# Tuning an antibody Fv against NAD(P)H-quinone oxidoreductase subunit I

The target, annotated as a bacterial NAD(P)H-quinone oxidoreductase subunit I (chloroplastic): MRRYEQGSFYLAIEPRRCKGCGVCVQSCPQGVLALNGEGKVEAVEIARCVFCGICEQRCPDFAISVHKERVIQPSFV

The starting Fv: VH: EVQLQESGAELVRPGTSVKMSCKAAGYTFTDYGIGWVKQRPGHGLEWIGDIVLRPGYTNYNEKFKGKATLTADTSSSTAYMQLSSLTSEDSALYYCARIDYYRYFSMDYWGQGTLVTVSA VL: DIVMTQSPASLSASVGETVTITCRASENVNDFLTWYQQKQGKSPQLLVYNANTLEEGVPSRFSGSGSGTQFSLKINSLQPEDFGSYYCQHNYKYIRTFGTGTKLEIK

Predicted complex (target, then binder):
């Protein structure tokens, strides 16, 4: 497992679960993700991540997840 | 209740700058983006840019780079847009809108608009 | 840059009719497509996001469809409050381009 941190928030990526489908890369509106030379997803621009969770929602292999240490969430999501 | 209150109408001369504000209320300001949209009479909506408050950066429509500057003050929950080197083409109604990352980055709440009139 | 083209530019219709507005993207925008309604003299309002998800409070006579480059907004059984302007917008890869707009007028 790899962690890509932005302050107290992070993306967790499990390369062993990633099959390189690229859905998360194409689904990230902020351009945070790319496939590496091994065909596995990595966060190449974690500084741009807004932790929207679209990548987590769309990954069929559960290889990527969004983690926020603070509990406060918008009430109307 | 989510509210975006924009600053009042501006009557300004060509070649000057104007700075307008968008004060947010009713939500955690830094959890969302703020986008800016231009509308001229008889023209549609045109995206100018947006500010991502956490972690803090801006995205611009290439057409507006050098024209618009987007900033925010998180302590007052207020976003700002400055337009520089004004011409008659900048006369428009300018909206701010909240960008909801959970609604696929759609603009879910809009301000009332700031009318800018550039007159010689 | 991705160009968003709406058809028709204007449309006259009677109360009770069903209309369809289309939005074409010059490149694939996945399903990151939003529809807004703007009534005369008012701010735009979110109508549909993620191509086909209705915003809370939007009547079920509205429906969005499509993916990739071709999208539609359908309004069944038009009501007087539905007349105004409609805009699509993509939100793909940092860019938020609006469509050219469709003005829906009462016949």
């Amino acid at each position: 497992m790899r962690r890509y941190e932005q302050g107290s928030f992070y993306l967790a990526i499990e390369p062993r679960r990633c099959k390189g489908c690229g859905v998360c890369v194409q689904s990230c509106p902020q351009g945070v993700l790319a496939l590496n030379g091994e065909g596995k997803v990595e966060a190449v621009e974690i500084a741009r991540c807004v932790f929207c969770g679209i990548c987590e929602q769309r990954c069929p292999d559960f290889a990527i997840s969004v983690h926020k240490e603070r509990v406060i969430q918008p009430s109307f999501v | 209740e989510v509210q975006l209150q924009e600053s009042g109408a501006e009557l300004v001369r060509p070649g000057t700058s104007v700075k307008m504000s968008c004060k947010a209320a009713g939500y955690t300001f830094t959890d969302y983006g703020i986008g800016w949209v231009k509308q001229r009479p008889g023209h549609g909506l045109e995206w100018i840019g947006d500010i991502v408050l956490r972690p803090g950066y801006t995205n611009y429509n290439e057409k507006f780079k050098g024209k618009a500057t987007l900033t925010a003050d998180t302590s007052s929950s207020t976003a700002y847009m400055q337009l520089s080197s004004l011409t008659s083409e900048d006369s428009a109604l300018y909206y701010c809108a909240r960008i909801d990352y959970y609604r696929y980055f759609s603009m879910d709440y809009w301000g009332q608009g700031t009318l800018v009139t550039v007159s010689a | 840059d991705i160009v968003m083209t709406q058809s028709p530019a204007s449309l006259s219709a009677s109360v009770g009719e069903t209309v369809t507005i289309t939005c074409r993207a010059s490149e694939n925008v996945n399903d990151f497509l939003t529809w807004y309604q703007q009534k005369q003299g008012k701010s735009p309002q979110l109508l549909v996001y993620n191509a086909n998800t209705l915003e809370e409070g939007v009547p079920s006579r509205f429906s969005g469809s499509g993916s990739g480059t071709q999208f539609s907004l359908k309004i069944n059984s038009l009501q007087p409050e539905d007349f105004g302007s409609y805009y699509c917008q993509h939100n793909y890869k940092y860019i938020r381009t609006f469509g050219t707009g469709t003005k829906l007028e009462i016949k």

The site combined the target's loop residues C28, P29, Q30, C49, V50 and C52 with helical Q26, S27, A47, R48, I54, Q57 and R58, plus Q6 on a strand. Binder residues are labelled heavy or light and numbered sequentially along each chain; the rest are the target's.

Every structure and binding verdict here was computed, not measured. Each candidate was built on the best design so far, the incumbent, and compared with it.

## Light Y92H and K93F

In CDR-L3, light Y92 grazed Q26, while light K93 brushed V25, Q26, C28 and P29. The candidate scored about level with the incumbent, which stayed. Light F93 lay against G31 and shared a backbone hydrogen bond with P29, and light N30 bonded to the Q26 backbone, for no net predicted benefit.

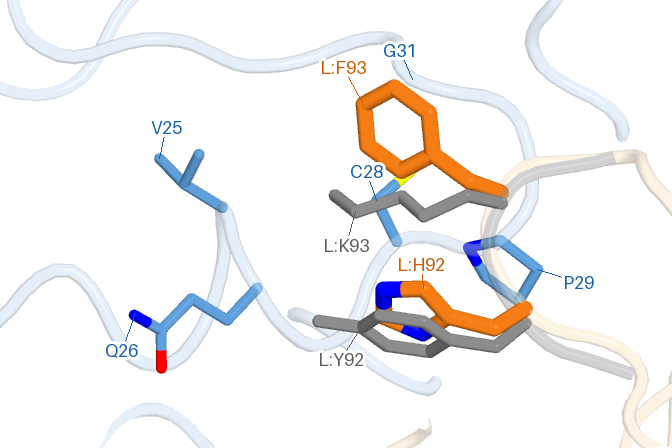
Light Y92H and K93F near Q26, P29 and G31, with old side chains gray, new ones orange and target residues blue. Dashes in these pictures mark polar contacts in a single prediction; some don't hold up in repeat predictions, and the text doesn't count them.

## Heavy Y57D and light Y92H

Heavy Y57, in CDR-H2, rested on R48 and hydrogen-bonded to its backbone and to Q30. Light Y92 hardly met Q26. This pair was expected to be a far weaker binder, and no reliable pose emerged. Light Y92H had been tolerated in the previous pair, so suspicion fell on the aspartate, which lacks tyrosine's reach and flat face.

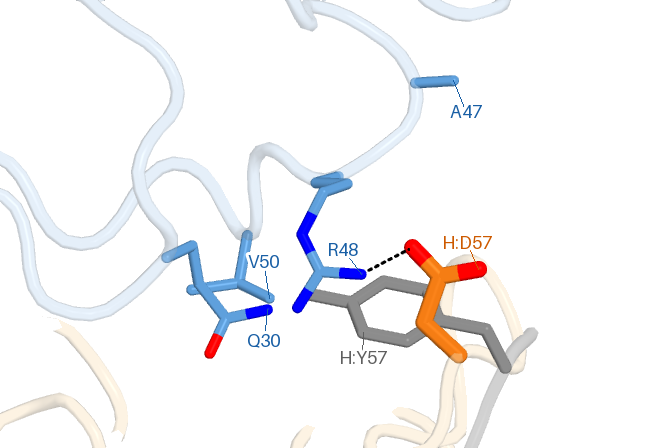
Heavy Y57D beside Q30 and R48.

## Heavy F105G

The ring of heavy F105, in CDR-H3, sat against P29, Q30, V50 and C52. Removing it was predicted to strengthen binding, and the candidate became the incumbent.

Glycine only skimmed P29, and the pose shifted. Heavy Y104 traded its hydrogen bond to Q57 for one to R58, while light D31 lost its salt bridge to R58 and light F32 left I54. These contacts did not explain the gain.

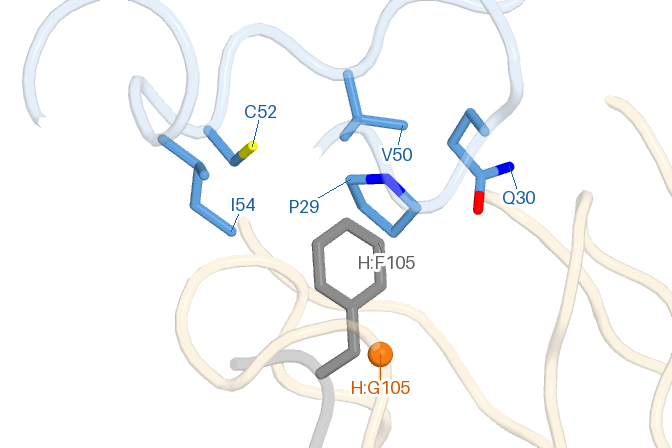
Heavy F105G among P29, Q30, V50 and C52.

## Heavy P55N, Y57F and Y104F

Heavy P55 touched Q6, heavy Y57 held Q30 and R48, and heavy Y104 contacted S27 and I54 while bonding to R58. The candidate scored far below the incumbent, without a dependable pose. Losing two hydrogen-bonding hydroxyls may have hurt, though the proline's loss could also have contributed.

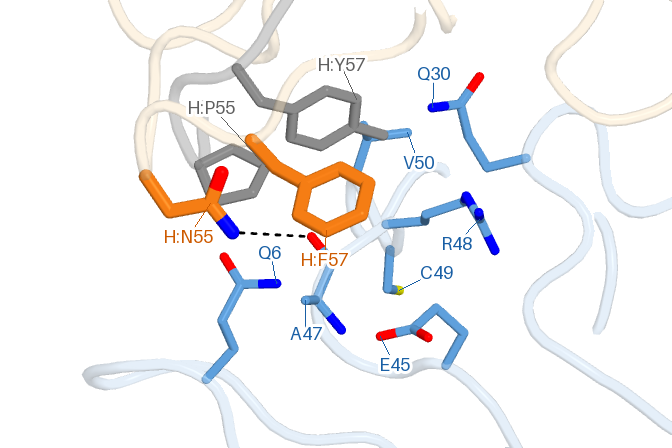
Heavy P55N and Y57F near Q6, Q30 and R48.

## Heavy R54M, heavy G105F and light I95P

Heavy R54 lay on F9, close to the like charge of K68. Heavy G105 skimmed P29, and light I95 had no persistent contact. The result was a better predicted binder, and all three substitutions were carried forward.

The restored phenylalanine again met P29, Q30, V50 and C52, and the light D31 salt bridge returned. Heavy Y102 settled on C52 and bonded to K68, although light Y94 lost its backbone bond to P29 and its packing on R48. Heavy M54 only grazed V50, and light P95 stayed clear of the target. Relief of charge repulsion or a stiffer CDR-L3 might have helped, but neither was isolated.

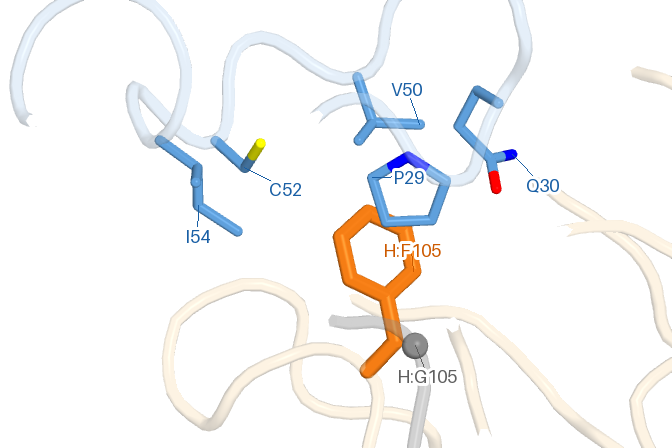
Heavy G105F facing P29, Q30, V50 and C52.

## Heavy Y57L

Heavy Y57 still bridged Q30 and R48. Leucine there was predicted to weaken binding, so tyrosine stayed. It preserved the packing on R48 but neither hydrogen bond, suggesting that hydrophobic contact was only part of this position's job.

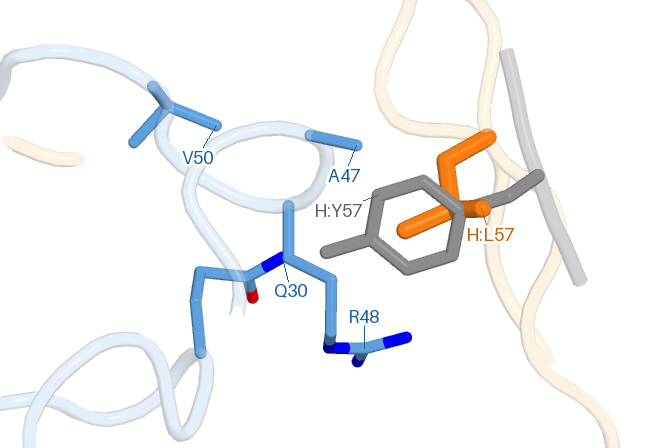
Heavy Y57L next to Q30 and R48.

## Heavy Y101D

Heavy Y101, in CDR-H3, leaned on V50. The aspartate version was far inferior by the score and could not be placed with confidence. A short, charged side chain was probably a poor partner for that nonpolar valine.

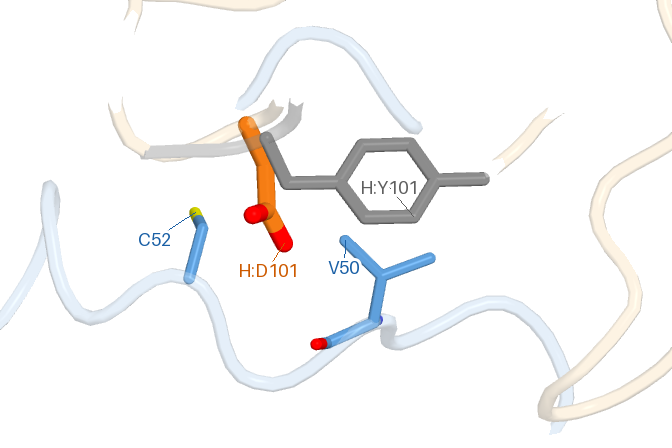
Heavy Y101D near V50 and C52, overlaid on the incumbent's pose.

## Heavy M54Y, heavy F105I and light N30L

Heavy M54 and light N30 made glancing contact with V50 and Q26 respectively, while heavy F105 spanned P29, Q30, V50 and C52. Together, the substitutions gave a much poorer predicted binder. Light L30 now pressed on Q26 and light F32 on R58, but heavy Y54 merely brushed Q6, G7 and S8, and heavy I105 retained only P29. That shrunken contact was a plausible cause.

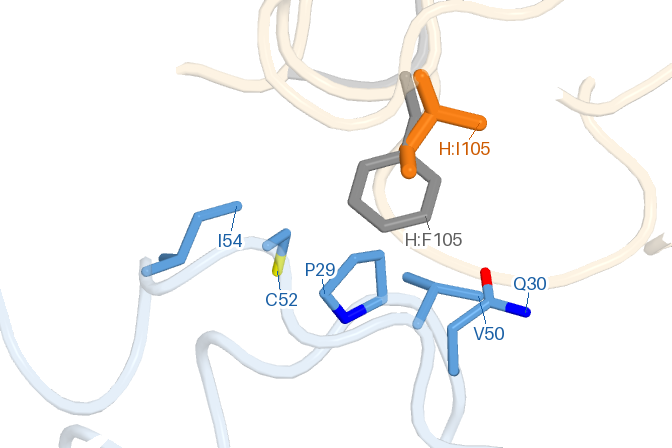
Heavy F105I near P29, Q30, V50 and C52.

## Heavy Y57W, heavy Y102V and light R96D

Heavy Y57 engaged Q30 and R48, heavy Y102 engaged C52 and K68, and light R96 hydrogen-bonded to Q30 and the P29 backbone. Predicted binding fell sharply, and no trustworthy pose was found. Two of Q30's partners had changed at once, one reversing its charge, so tryptophan alone could not be blamed.

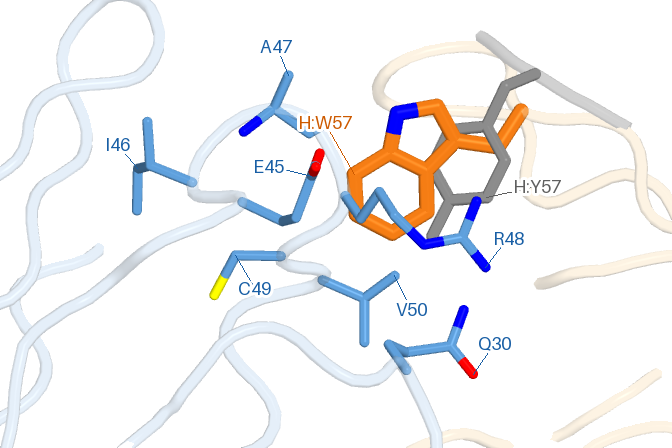
Heavy Y57W around Q30 and R48, superimposed on the incumbent's pose.

## Heavy P55E, Y57F and F105V

These substitutions replaced the proline on Q6, the tyrosine linking Q30 to R48, and the ring over P29, Q30, V50 and C52. The candidate was expected to be a much weaker binder, and its pose was uncertain. The missing hydroxyl and the smaller side chain at heavy 105 were both reasonable suspects.

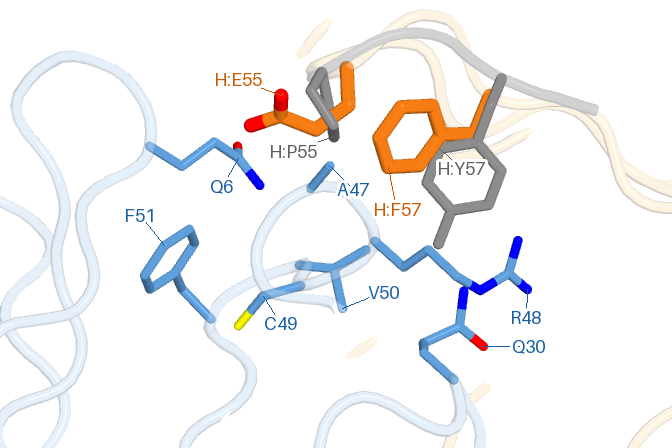
Heavy P55E and Y57F near Q6, Q30 and R48, placed on the incumbent's pose.

## Heavy Y57L, light Y92R and light Y94N

Heavy Y57 held Q30 and R48, light Y92 rested on Q26, and light Y94 both packed against and bonded to Q30. This combination scored well below the incumbent.

Light R92 bonded to the Q26 backbone, and CDR-H2 gained contacts with V50, F9 and F51. However, heavy L57 kept only its R48 packing, light N94 just brushed P29, and heavy N59 lost its bond to R48. Taking both tyrosines from Q30 likely outweighed the additions.

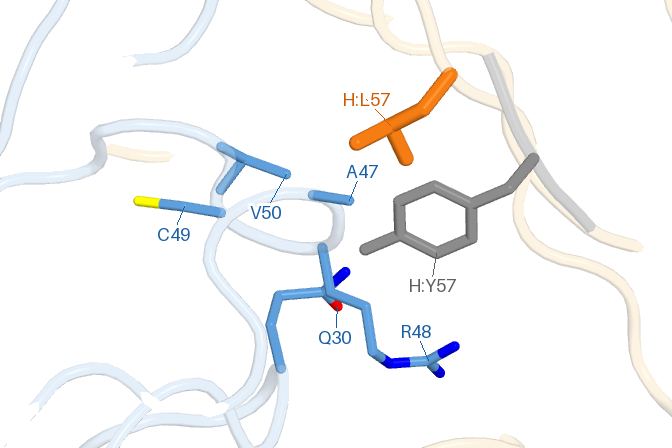
Heavy Y57L between Q30 and R48.

## Heavy Y102T and light N91T

Heavy Y102 lay on C52 and bonded to K68, while light N91 scarcely reached P29. The two threonines were superior by the score and joined the incumbent.

Heavy T102 only grazed C52, and light T91 likewise P29. New packing appeared elsewhere: heavy V52 on V50, heavy Y104 on R58 and light R96 on P29. The pair may have let neighboring residues seat more closely, though neither threonine could be credited separately.

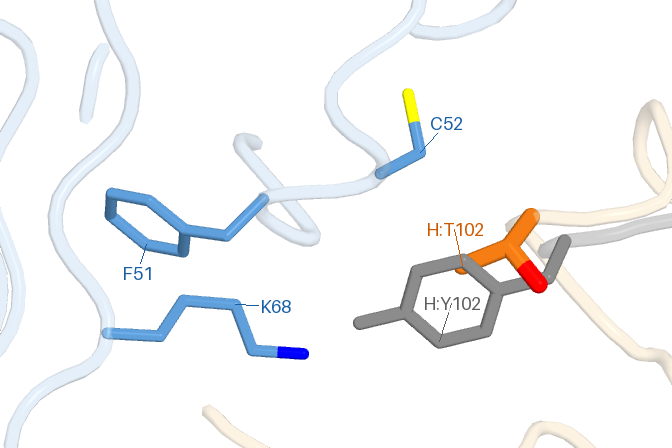
Heavy Y102T near C52 and K68.

## Heavy M54L, heavy P55L and light Y94H

Heavy M54 now brushed Q6, heavy P55 packed against it, and light Y94 gripped Q30. The candidate was a far poorer predicted binder. The leucines found F9, Q6 and R48, and light Y92 bonded to the Q26 backbone. But light H94 only skirted Q30 and R48, and light R96 lost its packing on P29, so a looser hold on that loop may have been responsible.

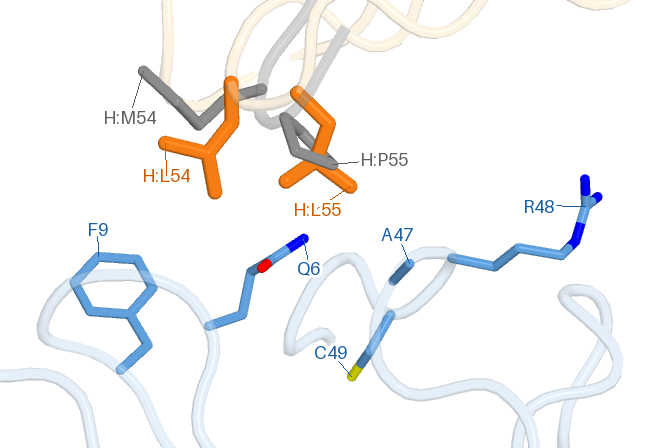
Heavy M54L and P55L near Q6, F9 and R48.

## Light Y94D

Light Y94 offered Q30 both packing and a hydrogen bond. With aspartate, the Fv scored below the incumbent. Light D94 barely reached R48 and formed no salt bridge. Light R96 again lost its P29 packing, and a new bond from light Y92 to the Q26 backbone apparently could not compensate.

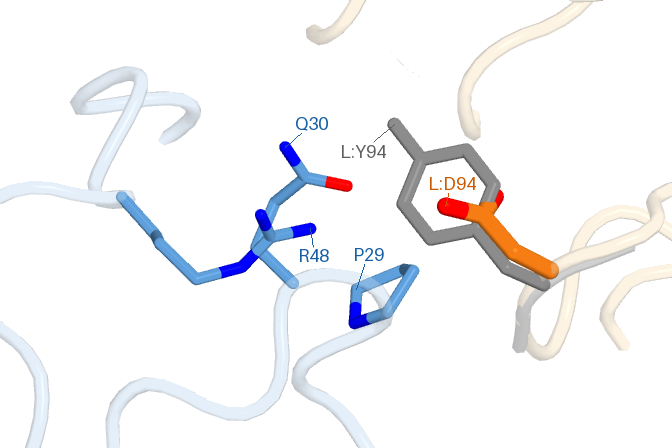
Light Y94D beside P29, Q30 and R48.

## Heavy F105I

Heavy F105 by now covered I54 as well as P29, Q30, V50 and C52. Isoleucine was predicted to weaken binding greatly. It touched only P29, and heavy V52 came off V50. A branched side chain seemingly could not replace the broad ring in this pose; glycine's earlier gain had come with a shifted pose in a different background.

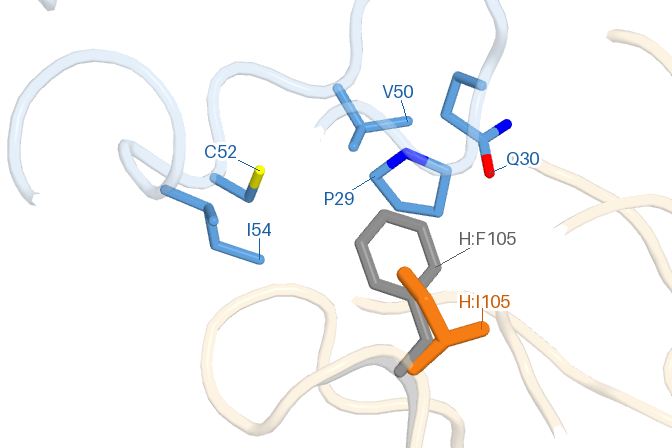
Heavy F105I amid P29, Q30, V50, C52 and I54.

## Heavy Y57R and F105H

Heavy Y57 tied Q30 to R48, and heavy F105 covered the patch from P29 to I54. The candidate was far inferior by the score, and it docked differently. Heavy R57 formed a salt bridge with E45 and touched A47. Heavy H105 bonded to Q6 and the C49 backbone, packing on C49 and V50. These contacts appeared to be a poor trade for those around Q30.

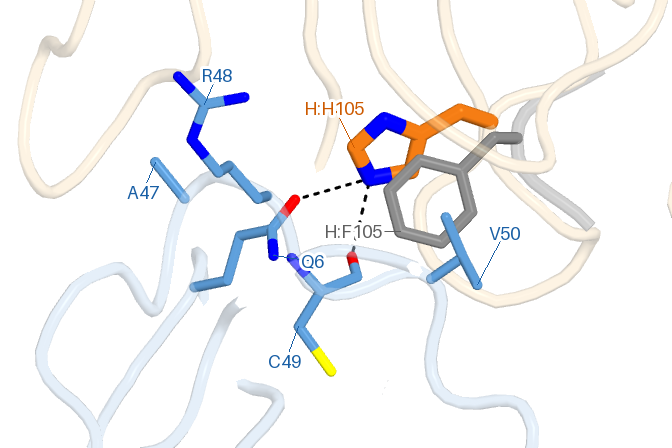
Heavy F105H near Q6, C49 and V50, with the incumbent laid onto the new pose.

## Light Y94R

The ring of light Y94 lay against Q30, to which the residue also hydrogen-bonded. Arginine made a poorer predicted binder. It kept a bond to Q30 but lost the packing and brought positive charge near R48, while light R96 lost its packing on P29. A hydrogen bond alone seemed insufficient.

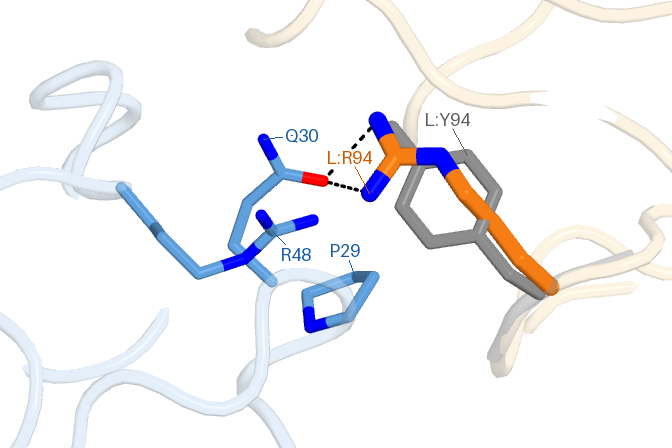
Light Y94R near P29, Q30 and R48.

## The best design

The best design carried heavy R54M and Y102T with light N91T and I95P. It scored far above the start, with a confidently predicted interface.

Its sequence: VH: EVQLQESGAELVRPGTSVKMSCKAAGYTFTDYGIGWVKQRPGHGLEWIGDIVLMPGYTNYNEKFKGKATLTADTSSSTAYMQLSSLTSEDSALYYCARIDYTRYFSMDYWGQGTLVTVSA VL: DIVMTQSPASLSASVGETVTITCRASENVNDFLTWYQQKQGKSPQLLVYNANTLEEGVPSRFSGSGSGTQFSLKINSLQPEDFGSYYCQHTYKYPRTFGTGTKLEIK

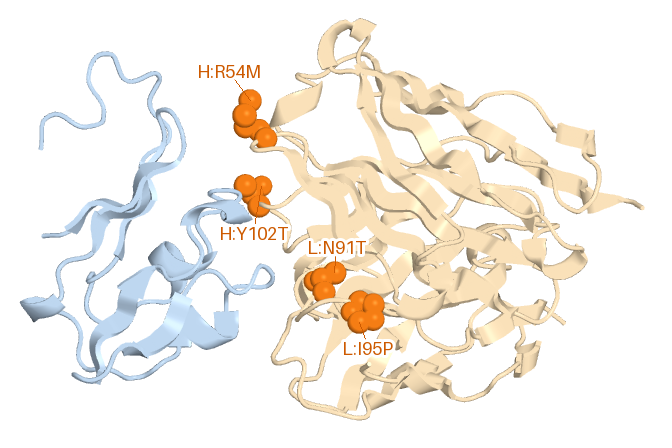
The final complex, target pale blue and binder pale orange, with side chains that differ from the start as orange spheres.

## What this target wants

The predictions favored a firm hold on P29 and Q30, with tyrosines at heavy 57 and light 94 supplying both packing and hydrogen bonds. Light R96 bonded to the same loop, and heavy Y57 and N59 secured R48.

The neighboring nonpolar patch suited aromatics: heavy F105 across P29, V50, C52 and I54, heavy Y101 on V50, and light F32 on S27, P29 and I54. R58 paired with acidic light D31 and heavy Y104, while heavy P55 rested on Q6.

The predictions disfavored leucine at heavy 57, aspartate at heavy 101, isoleucine at heavy 105, and aspartate or arginine at light 94. Glycine at heavy 105 helped once, but the best design had the ring. The lasting gains came in combinations that put uncharged residues with little direct contact around an intact aromatic core.